# A nanobody against a bacterial anti-sigma factor antagonist

Target, the anti-sigma factor antagonist: MDSNKFTEQELTGHISLITLGNMLDNYNAEQLVQAILRAQERDFKYIIIDCERLEFLSSAGVGAILGTIETSRESGGDIILCNLSGTIAHVLQVLDLHDFLTTAATRQEALAICGAKQGSPS

Starting nanobody: DVQLQASGGGSVQAGGSLRLSCVASQNIFSNSLVGWYRQVPGSQRERVALIVRGFTHLAGSVEGRFTISRDNAKNSIYLQMNNLKPEDSAVYYCRAYRGRSYWGQGTQVTVSS

In silico complex, binder last:
Amino acid sequence: MDSNKFTEQELTGHISLITLGNMLDNYNAEQLVQAILRAQERDFKYIIIDCERLEFLSSAGVGAILGTIETSRESGGDIILCNLSGTIAHVLQVLDLHDFLTTAATRQEALAICGAKQGSPS
Amino acid sequence: DVQLQASGGGSVQAGGSLRLSCVASQNIFSNSLVGWYRQVPGSQRERVALIVRGFTHLAGSVEGRFTISRDNAKNSIYLQMNNLKPEDSAVYYCRAYRGRSYWGQGTQVTVSS
Repeated sequence: MDSNKFTEQELTGHISLITLGNMLDNYNAEQLVQAILRAQERDFKYIIIDCERLEFLSSAGVGAILGTIETSRESGGDIILCNLSGTIAHVLQVLDLHDFLTTAATRQEALAICGAKQGSPS
Repeated sequence: DVQLQASGGGSVQAGGSLRLSCVASQNIFSNSLVGWYRQVPGSQRERVALIVRGFTHLAGSVEGRFTISRDNAKNSIYLQMNNLKPEDSAVYYCRAYRGRSYWGQGTQVTVSS
């Protein structure tokens, strides 16, 4: 399998799961935007982005998330990042995005956040 | 209710510069996701630039030529557009998101070859 390919899954409870490959860069950031838009068009209010394999995050990749998150939050959901490496988490902290974005240590914690937030948009 | 007013558009020769301004009726930009978008008739609006907290991002087609900035004391955001190309001709809209989206009315930019 292409190690940079990401996948999309539909989970129960109005949750879409996107699992990233090893890079989110200028070439595939638009693919991420399209995956998020498809989920939003299907009324998936919560989108989990699993970063377990993610080793490199460009400004275009951050822009893809920030450029789509408002639609999810306006509909009462969110975009949630999980399994961030220490390096990626530090990049978000330096950008002052660590408390603007919703993050979780694991996928299971991200799922728990989705359950806790349903009926309480943020 | 919050009103956004975009201005600073106009006609310019290729290679020229323009500075767009967007003024809010209330303090909304300091804690918002803000951006500039553009639209050519018959096409979807495309995001050109965004700013939130300590992060800014420019679309690849304008990176290195455009700069987004924010002046919270003046309730304003700006788009500095340098080295303009005919492809940059569009109506430019500012947007602020804080709980909901607020849009400016747009300002026309026309770049002649």

The site combines a helical face, running from the target's Ser59 to Glu74, with a helix end at Val94 and Leu95 and the loop that follows. Leu66, Leu95, Leu97 and Phe100 offer hydrophobic surface, while Glu70, Arg73, Glu74, Asp96 and Asp99 carry charge.

The structures here are computed, and every statement about binding is inferred from them without measurement. Numbering is sequential along each chain, not an antibody scheme. Replacements are always in the nanobody, and each candidate is built from and compared with the baseline, the best design so far.

## The CDR2 loop

What happens on changing histidine 57 to leucine?

Prediction: The candidate is less likely to bind, by the model. His57 in CDR2 rests against the target's Ala60 and Gly63. With leucine there is no dependable placement of the nanobody, and these contacts do not explain why.

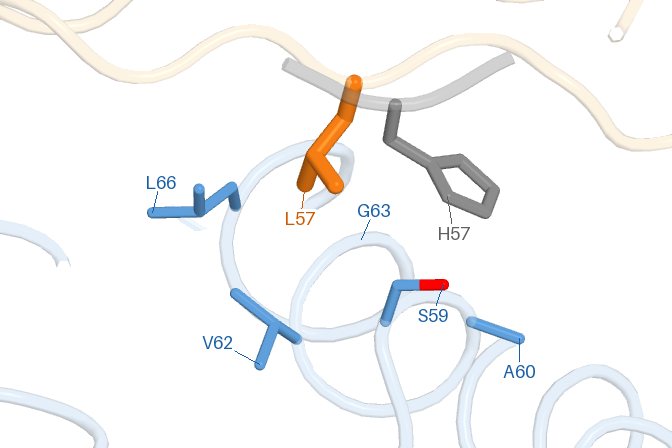
Histidine 57 to leucine near target Ala60 and Gly63, with the old side chain gray, the new one orange and target residues blue. The close-ups each come from a single predicted structure, whose polar contacts are dashed; only those that persist from model to model count as bonds in the text.

How about phenylalanine 55 to isoleucine, with glycine 99 to lysine in CDR3?

Prediction: The pair is predicted to diminish binding. Phe55 spreads across the target's Ser59, Val62, Gly63, Leu66, Leu95 and Leu97, whereas Gly99 only grazes target Glu74. The new complex is uncertain. Losing the broad ring is a plausible cause, though the lysine may contribute.

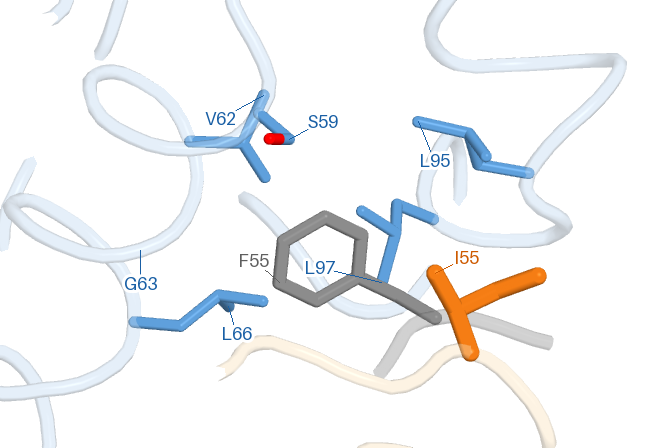
Phenylalanine 55 to isoleucine, laid onto the earlier pose near target Val62, Leu66 and Leu95.

What follows from glycine 54 to arginine and histidine 57 to tryptophan?

Prediction: A predicted gain makes this the baseline. Arg54 keeps glycine's backbone hydrogen bond to target Leu95, adds a bond to the backbone of target Val94, and lies against Leu95 and Asp96. Trp57 retains contact with target Gly63 but not Ala60. Arginine's reach to the helix end looks useful, although neither replacement is tested alone.

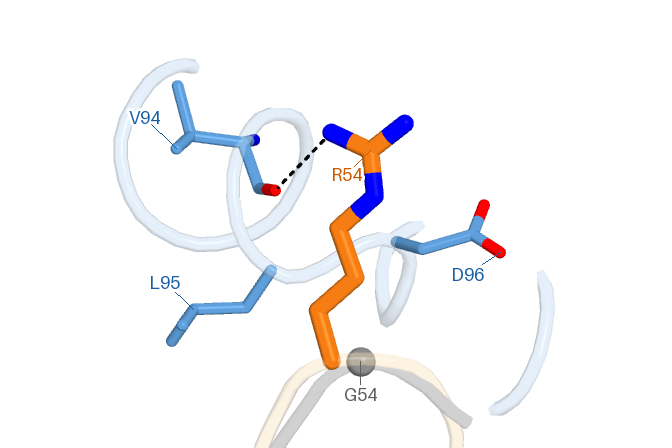
Glycine 54 to arginine beside target Val94, Leu95 and Asp96.

## CDR1, CDR3 and the helical face

What comes of leucine 33 to threonine, tryptophan 57 to glutamate, tyrosine 97 to glycine and serine 101 to alanine?

Prediction: The model makes this candidate more likely to bind, and all four replacements carry forward. Thr33 in CDR1 trades contact with target Leu66 for a hydrogen bond to Glu70, which also bonds to the nanobody's Gly99 backbone.

Much else is given up. Glu57 only skims the helix, Gly97 lacks tyrosine's packing on target Glu70, Arg73 and Glu74, and Ala101 loses serine's bonds to Glu74. The nanobody's Arg95 also loses its salt bridge to Glu70. The contacts do not readily explain the improvement.

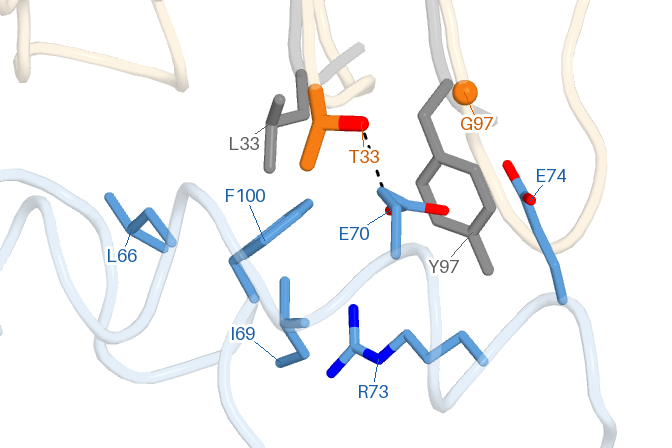
Leucine 33 to threonine and tyrosine 97 to glycine near target Leu66, Glu70, Arg73 and Glu74.

What does serine 32 to arginine do?

Prediction: It brings a predicted loss. Both side chains merely brush the target's Phe100, so the added length and charge find no partner. The cause of the decline is not apparent.

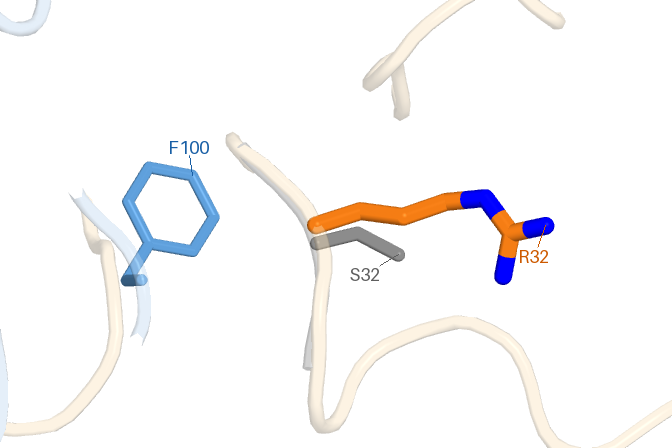
Serine 32 to arginine beside target Phe100.

## The hydrophobic patch and neighboring loop

What if the changes are arginine 54 to lysine, phenylalanine 55 to tyrosine, glycine 97 to proline and arginine 100 to tyrosine?

Prediction: Binding is predicted to diminish sharply. No reliable complex emerges. Lysine has fewer hydrogen-bond donors than Arg54 for the target's helix end, and Tyr55 brings a hydroxyl to a largely nonpolar patch. The two CDR3 positions have little target contact in the baseline, but proline could constrain that loop. Any of these may matter.

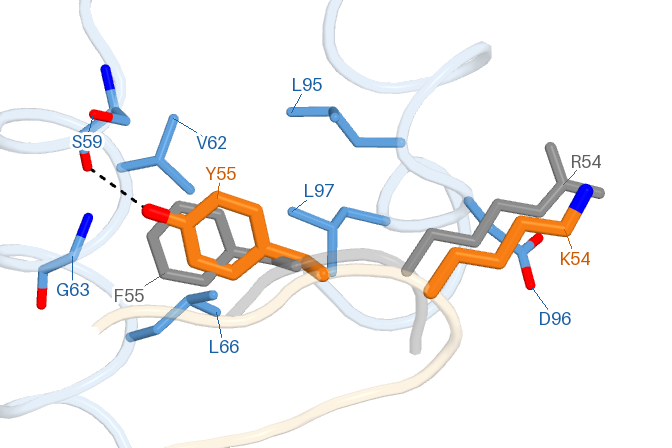
Phenylalanine 55 to tyrosine and arginine 54 to lysine near target Leu66, Leu95 and Asp96.

How does the design fare with arginine 53 to tyrosine and arginine 54 to tryptophan?

Prediction: It is far less likely to bind, by the model. Arg53 forms salt bridges with target Asp96 and Asp99, bonds to the Asp96 backbone and lies against Leu97 and Phe100. The model cannot settle the new complex, perhaps because two neutral rings replace positive charges beside an acidic loop.

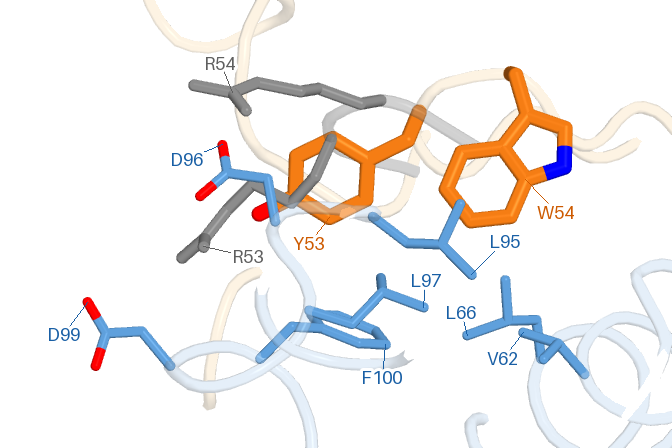
Arginine 53 to tyrosine and arginine 54 to tryptophan near target Leu95, Asp96 and Asp99.

What is the effect of leucine 50 to isoleucine with phenylalanine 55 to valine?

Prediction: The result is a predicted loss. Ile50 meets target Leu66 as leucine does. Val55 contacts the target's Leu66, Leu95 and Leu97 but no longer covers Ser59, Val62 or Gly63, and nearby nanobody contacts with Leu97 and Phe100 slip. Valine may be too small to span the patch.

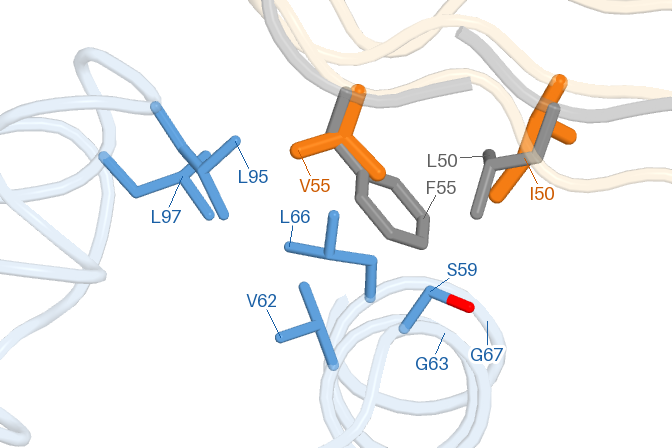
Phenylalanine 55 to valine and leucine 50 to isoleucine near target Val62, Leu66 and Leu95.

What about serine 32 to aspartate, arginine 53 to lysine, glycine 97 to arginine and alanine 101 to isoleucine?

Prediction: Together they are predicted to diminish binding greatly. Lys53 keeps arginine's packing but loses the salt bridges to target Asp96 and Asp99 and the backbone bond. Asp32 makes no lasting contact, and Ile101 only grazes target Glu74. New salt bridges from the nanobody's Arg97 to Glu74 and Arg95 to Glu70 do not compensate. Positive charge alone may be insufficient at 53.

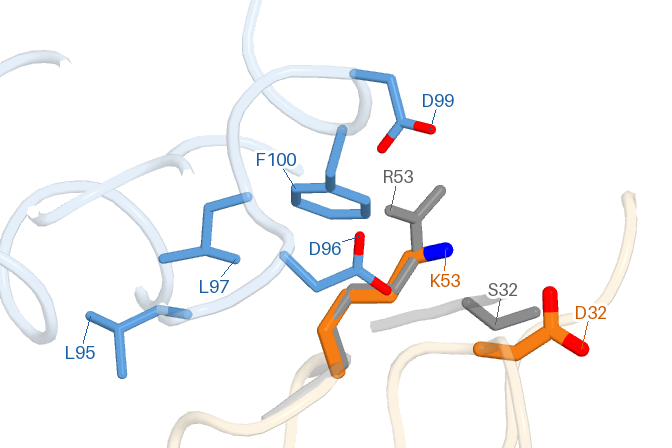
Arginine 53 to lysine and serine 32 to aspartate near target Asp96, Asp99 and Phe100.

Where do leucine 50 to isoleucine, phenylalanine 55 to isoleucine, glycine 97 to isoleucine and glycine 99 to arginine lead?

Prediction: They lead to a large predicted loss. With no trustworthy pose, the cause is open. The ring beside target Leu66 is removed, and bulky side chains replace two flexible CDR3 glycines, including Gly99, whose backbone bonds to target Glu70.

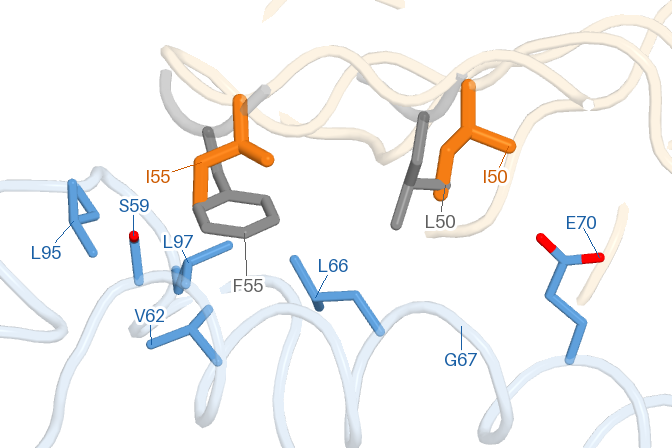
Phenylalanine 55 to isoleucine and leucine 50 to isoleucine near target Val62, Leu66 and Leu95.

How does serine 32 to leucine compare?

Prediction: By the model, it is less likely to bind. Leucine is hydrophobic but gets no more purchase on target Phe100 than serine, and the neighboring Thr33 loses its contact with that ring. A larger side chain may unsettle CDR1.

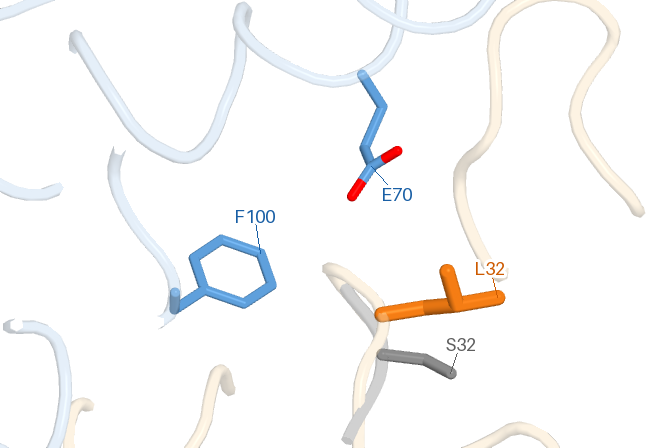
Serine 32 to leucine near target Glu70 and Phe100.

What results from valine 52 to glutamine and phenylalanine 55 to proline?

Prediction: The predicted loss is severe. Val52 sits against the target's Leu66, Leu97 and Phe100, with Phe55 covering the adjoining surface. The candidate has no convincing placement. A polar amide probably suits this patch poorly, while proline removes the aromatic ring and restricts the backbone.

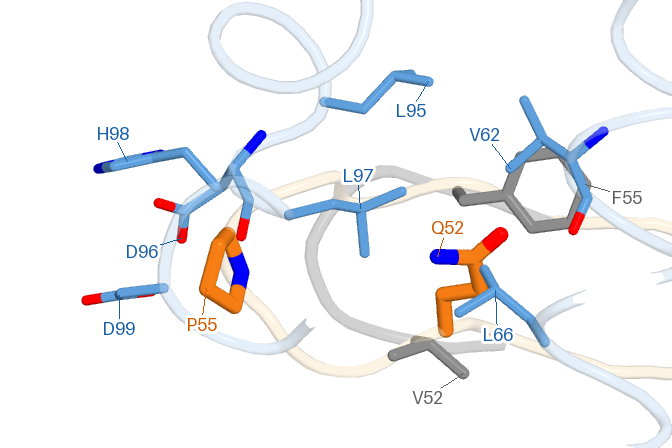
Phenylalanine 55 to proline and valine 52 to glutamine, laid onto the earlier pose near target Leu66, Leu95 and Leu97.

And serine 32 to leucine, arginine 53 to leucine, arginine 95 to glycine and arginine 98 to tyrosine?

Prediction: The model finds binding much less likely. The pose is unresolved. Leu53 cannot form salt bridges with target Asp96 and Asp99, nor Gly95 with target Glu74, which may explain much of the drop. Arg98 has only a glancing contact to lose, and Leu32 is already unfavorable alone.

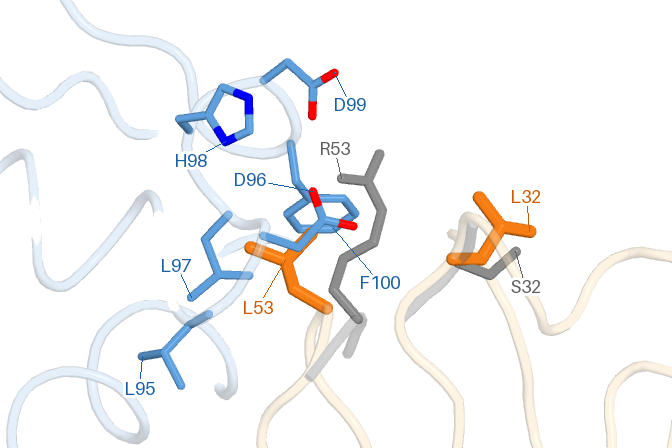
Arginine 53 to leucine and serine 32 to leucine, laid onto the earlier pose near target Asp96, Asp99 and Phe100.

## Around target Glu70 and Arg73

What happens with threonine 33 to leucine and valine 34 to asparagine?

Prediction: The pair is predicted to boost binding and becomes the baseline. The restored Leu33 gives up threonine's hydrogen bond to target Glu70 and packs against Leu66 and Phe100. The nanobody's Arg95 regains its Glu70 salt bridge, and Arg98 bonds to the backbone of target Asp99. Neither valine nor asparagine at 34 keeps steady contact, so any effect there is probably indirect.

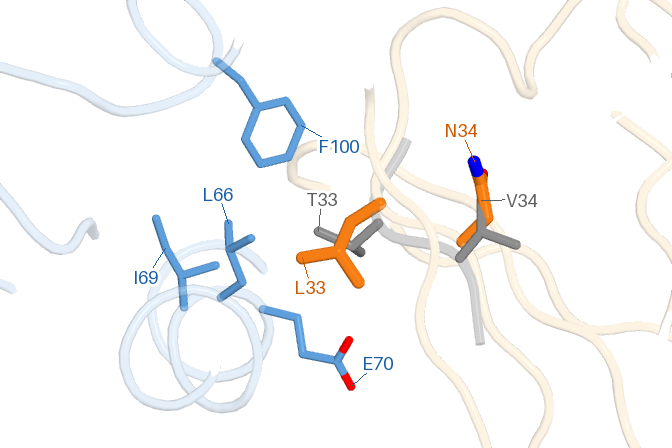
Threonine 33 to leucine and valine 34 to asparagine near target Leu66, Glu70 and Phe100.

What does arginine 98 to aspartate change?

Prediction: It gives a predicted gain and is carried forward. Arg98 in CDR3 lies close to the target's Arg73, positive against positive. Aspartate forms a salt bridge there and still packs on target Phe100, though the bond to the Asp99 backbone goes. Arg53 regains contact with Phe100 as Leu33 loses it. Turning repulsion into attraction is the likely benefit.

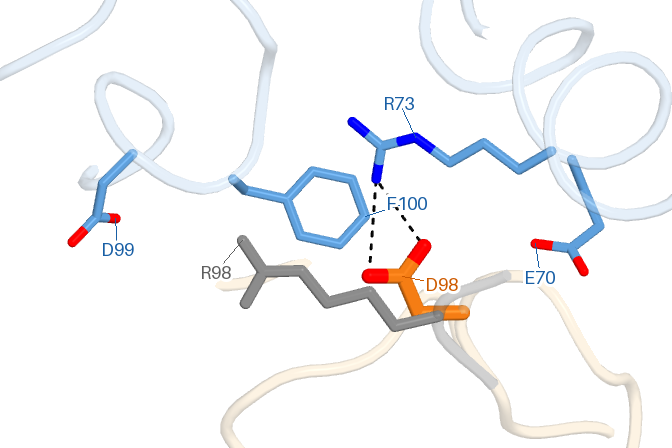
Arginine 98 to aspartate near target Arg73, Asp99 and Phe100.

How about leucine 33 to isoleucine?

Prediction: This replacement is predicted to diminish binding. Leu33 now rests on target Glu70, and isoleucine keeps that contact while adding Phe100. The contacts leave the loss unexplained, though branching near the backbone might suit CDR1 less well.

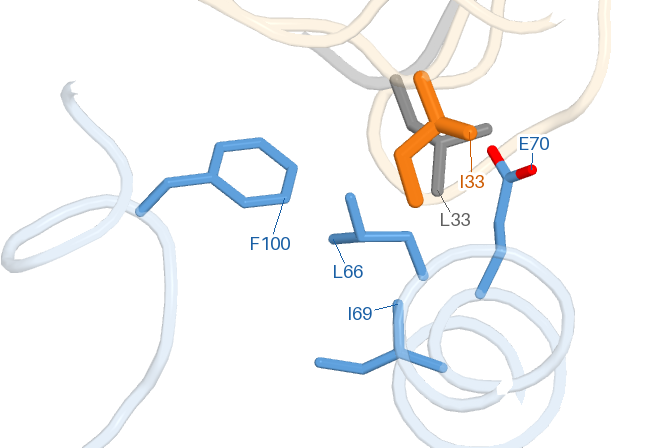
Leucine 33 to isoleucine near target Glu70 and Phe100.

## Beside target Asp96 and Asp99

What follows from arginine 53 to histidine?

Prediction: The candidate is far less likely to bind, by the model. Histidine keeps the packing and backbone bond at target Asp96, but loses the salt bridges to Asp96 and Asp99 and the contacts with Leu97 and Phe100. Shorter and mostly neutral, it apparently cannot span this loop as arginine does.

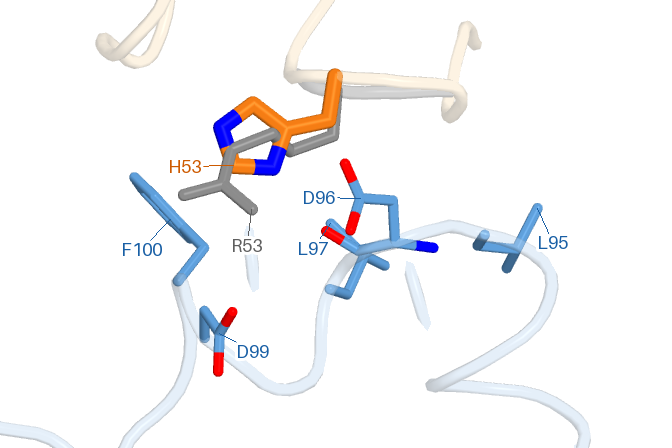
Arginine 53 to histidine near target Asp96, Leu97, Asp99 and Phe100.

What comes of arginine 53 to methionine with arginine 95 to asparagine?

Prediction: A steep predicted loss follows. The model gives no dependable complex. Neutral replacements remove the charges that pair Arg53 with target Asp96 and Asp99, and Arg95 with target Glu70 and Glu74, probably weakening both acidic anchor points.

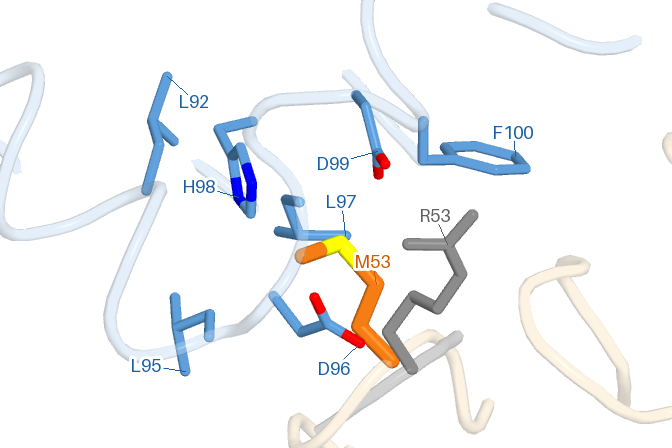
Arginine 53 to methionine, laid onto the earlier pose near target Asp96, Asp99 and Phe100.

## The whole interface

The best design is the baseline that introduces Asp98: DVQLQASGGGSVQAGGSLRLSCVASQNIFSNSLNGWYRQVPGSQRERVALIVRRFTELAGSVEGRFTISRDNAKNSIYLQMNNLKPEDSAVYYCRAGDGRAYWGQGTQVTVSS

It differs from the start at Asn34, Arg54, Glu57, Gly97, Asp98 and Ala101. The model places it confidently and finds it far more likely to bind.

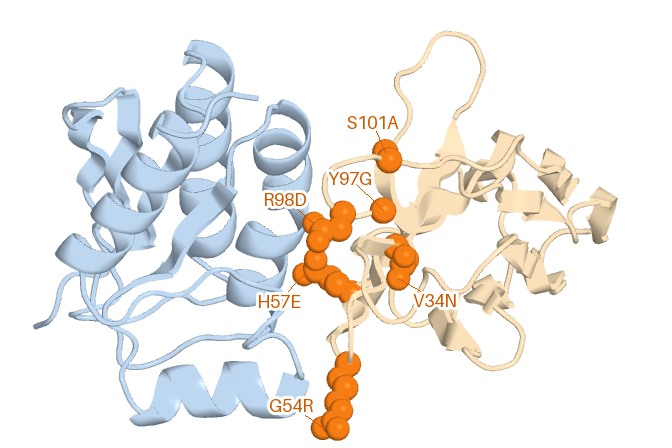
The final complex, with the target pale blue, the nanobody pale orange and side chains that differ from the start as orange spheres.

What does this target want from a binder?

The predictions favor a hydrophobic center flanked by matched charges. In the center, the nanobody's Leu50, Val52 and Phe55 cover target Leu66 and its surroundings, with framework Arg47 bonding to the target's Gly67 backbone. Every candidate that replaces Phe55 fares worse, though each has other changes too.

At the edges, they favor arginine at 53 for target Asp96 and Asp99, arginine at 54 for the helix end, arginine at 95 for target Glu70 and Glu74, and aspartate at 98 for target Arg73. Single replacements support Arg53 and Asp98 most directly, along with leucine over isoleucine at 33.

They disfavor bulky side chains at 32, leucine at 57, positive charge facing target Arg73, and giving up Arg53, even for lysine.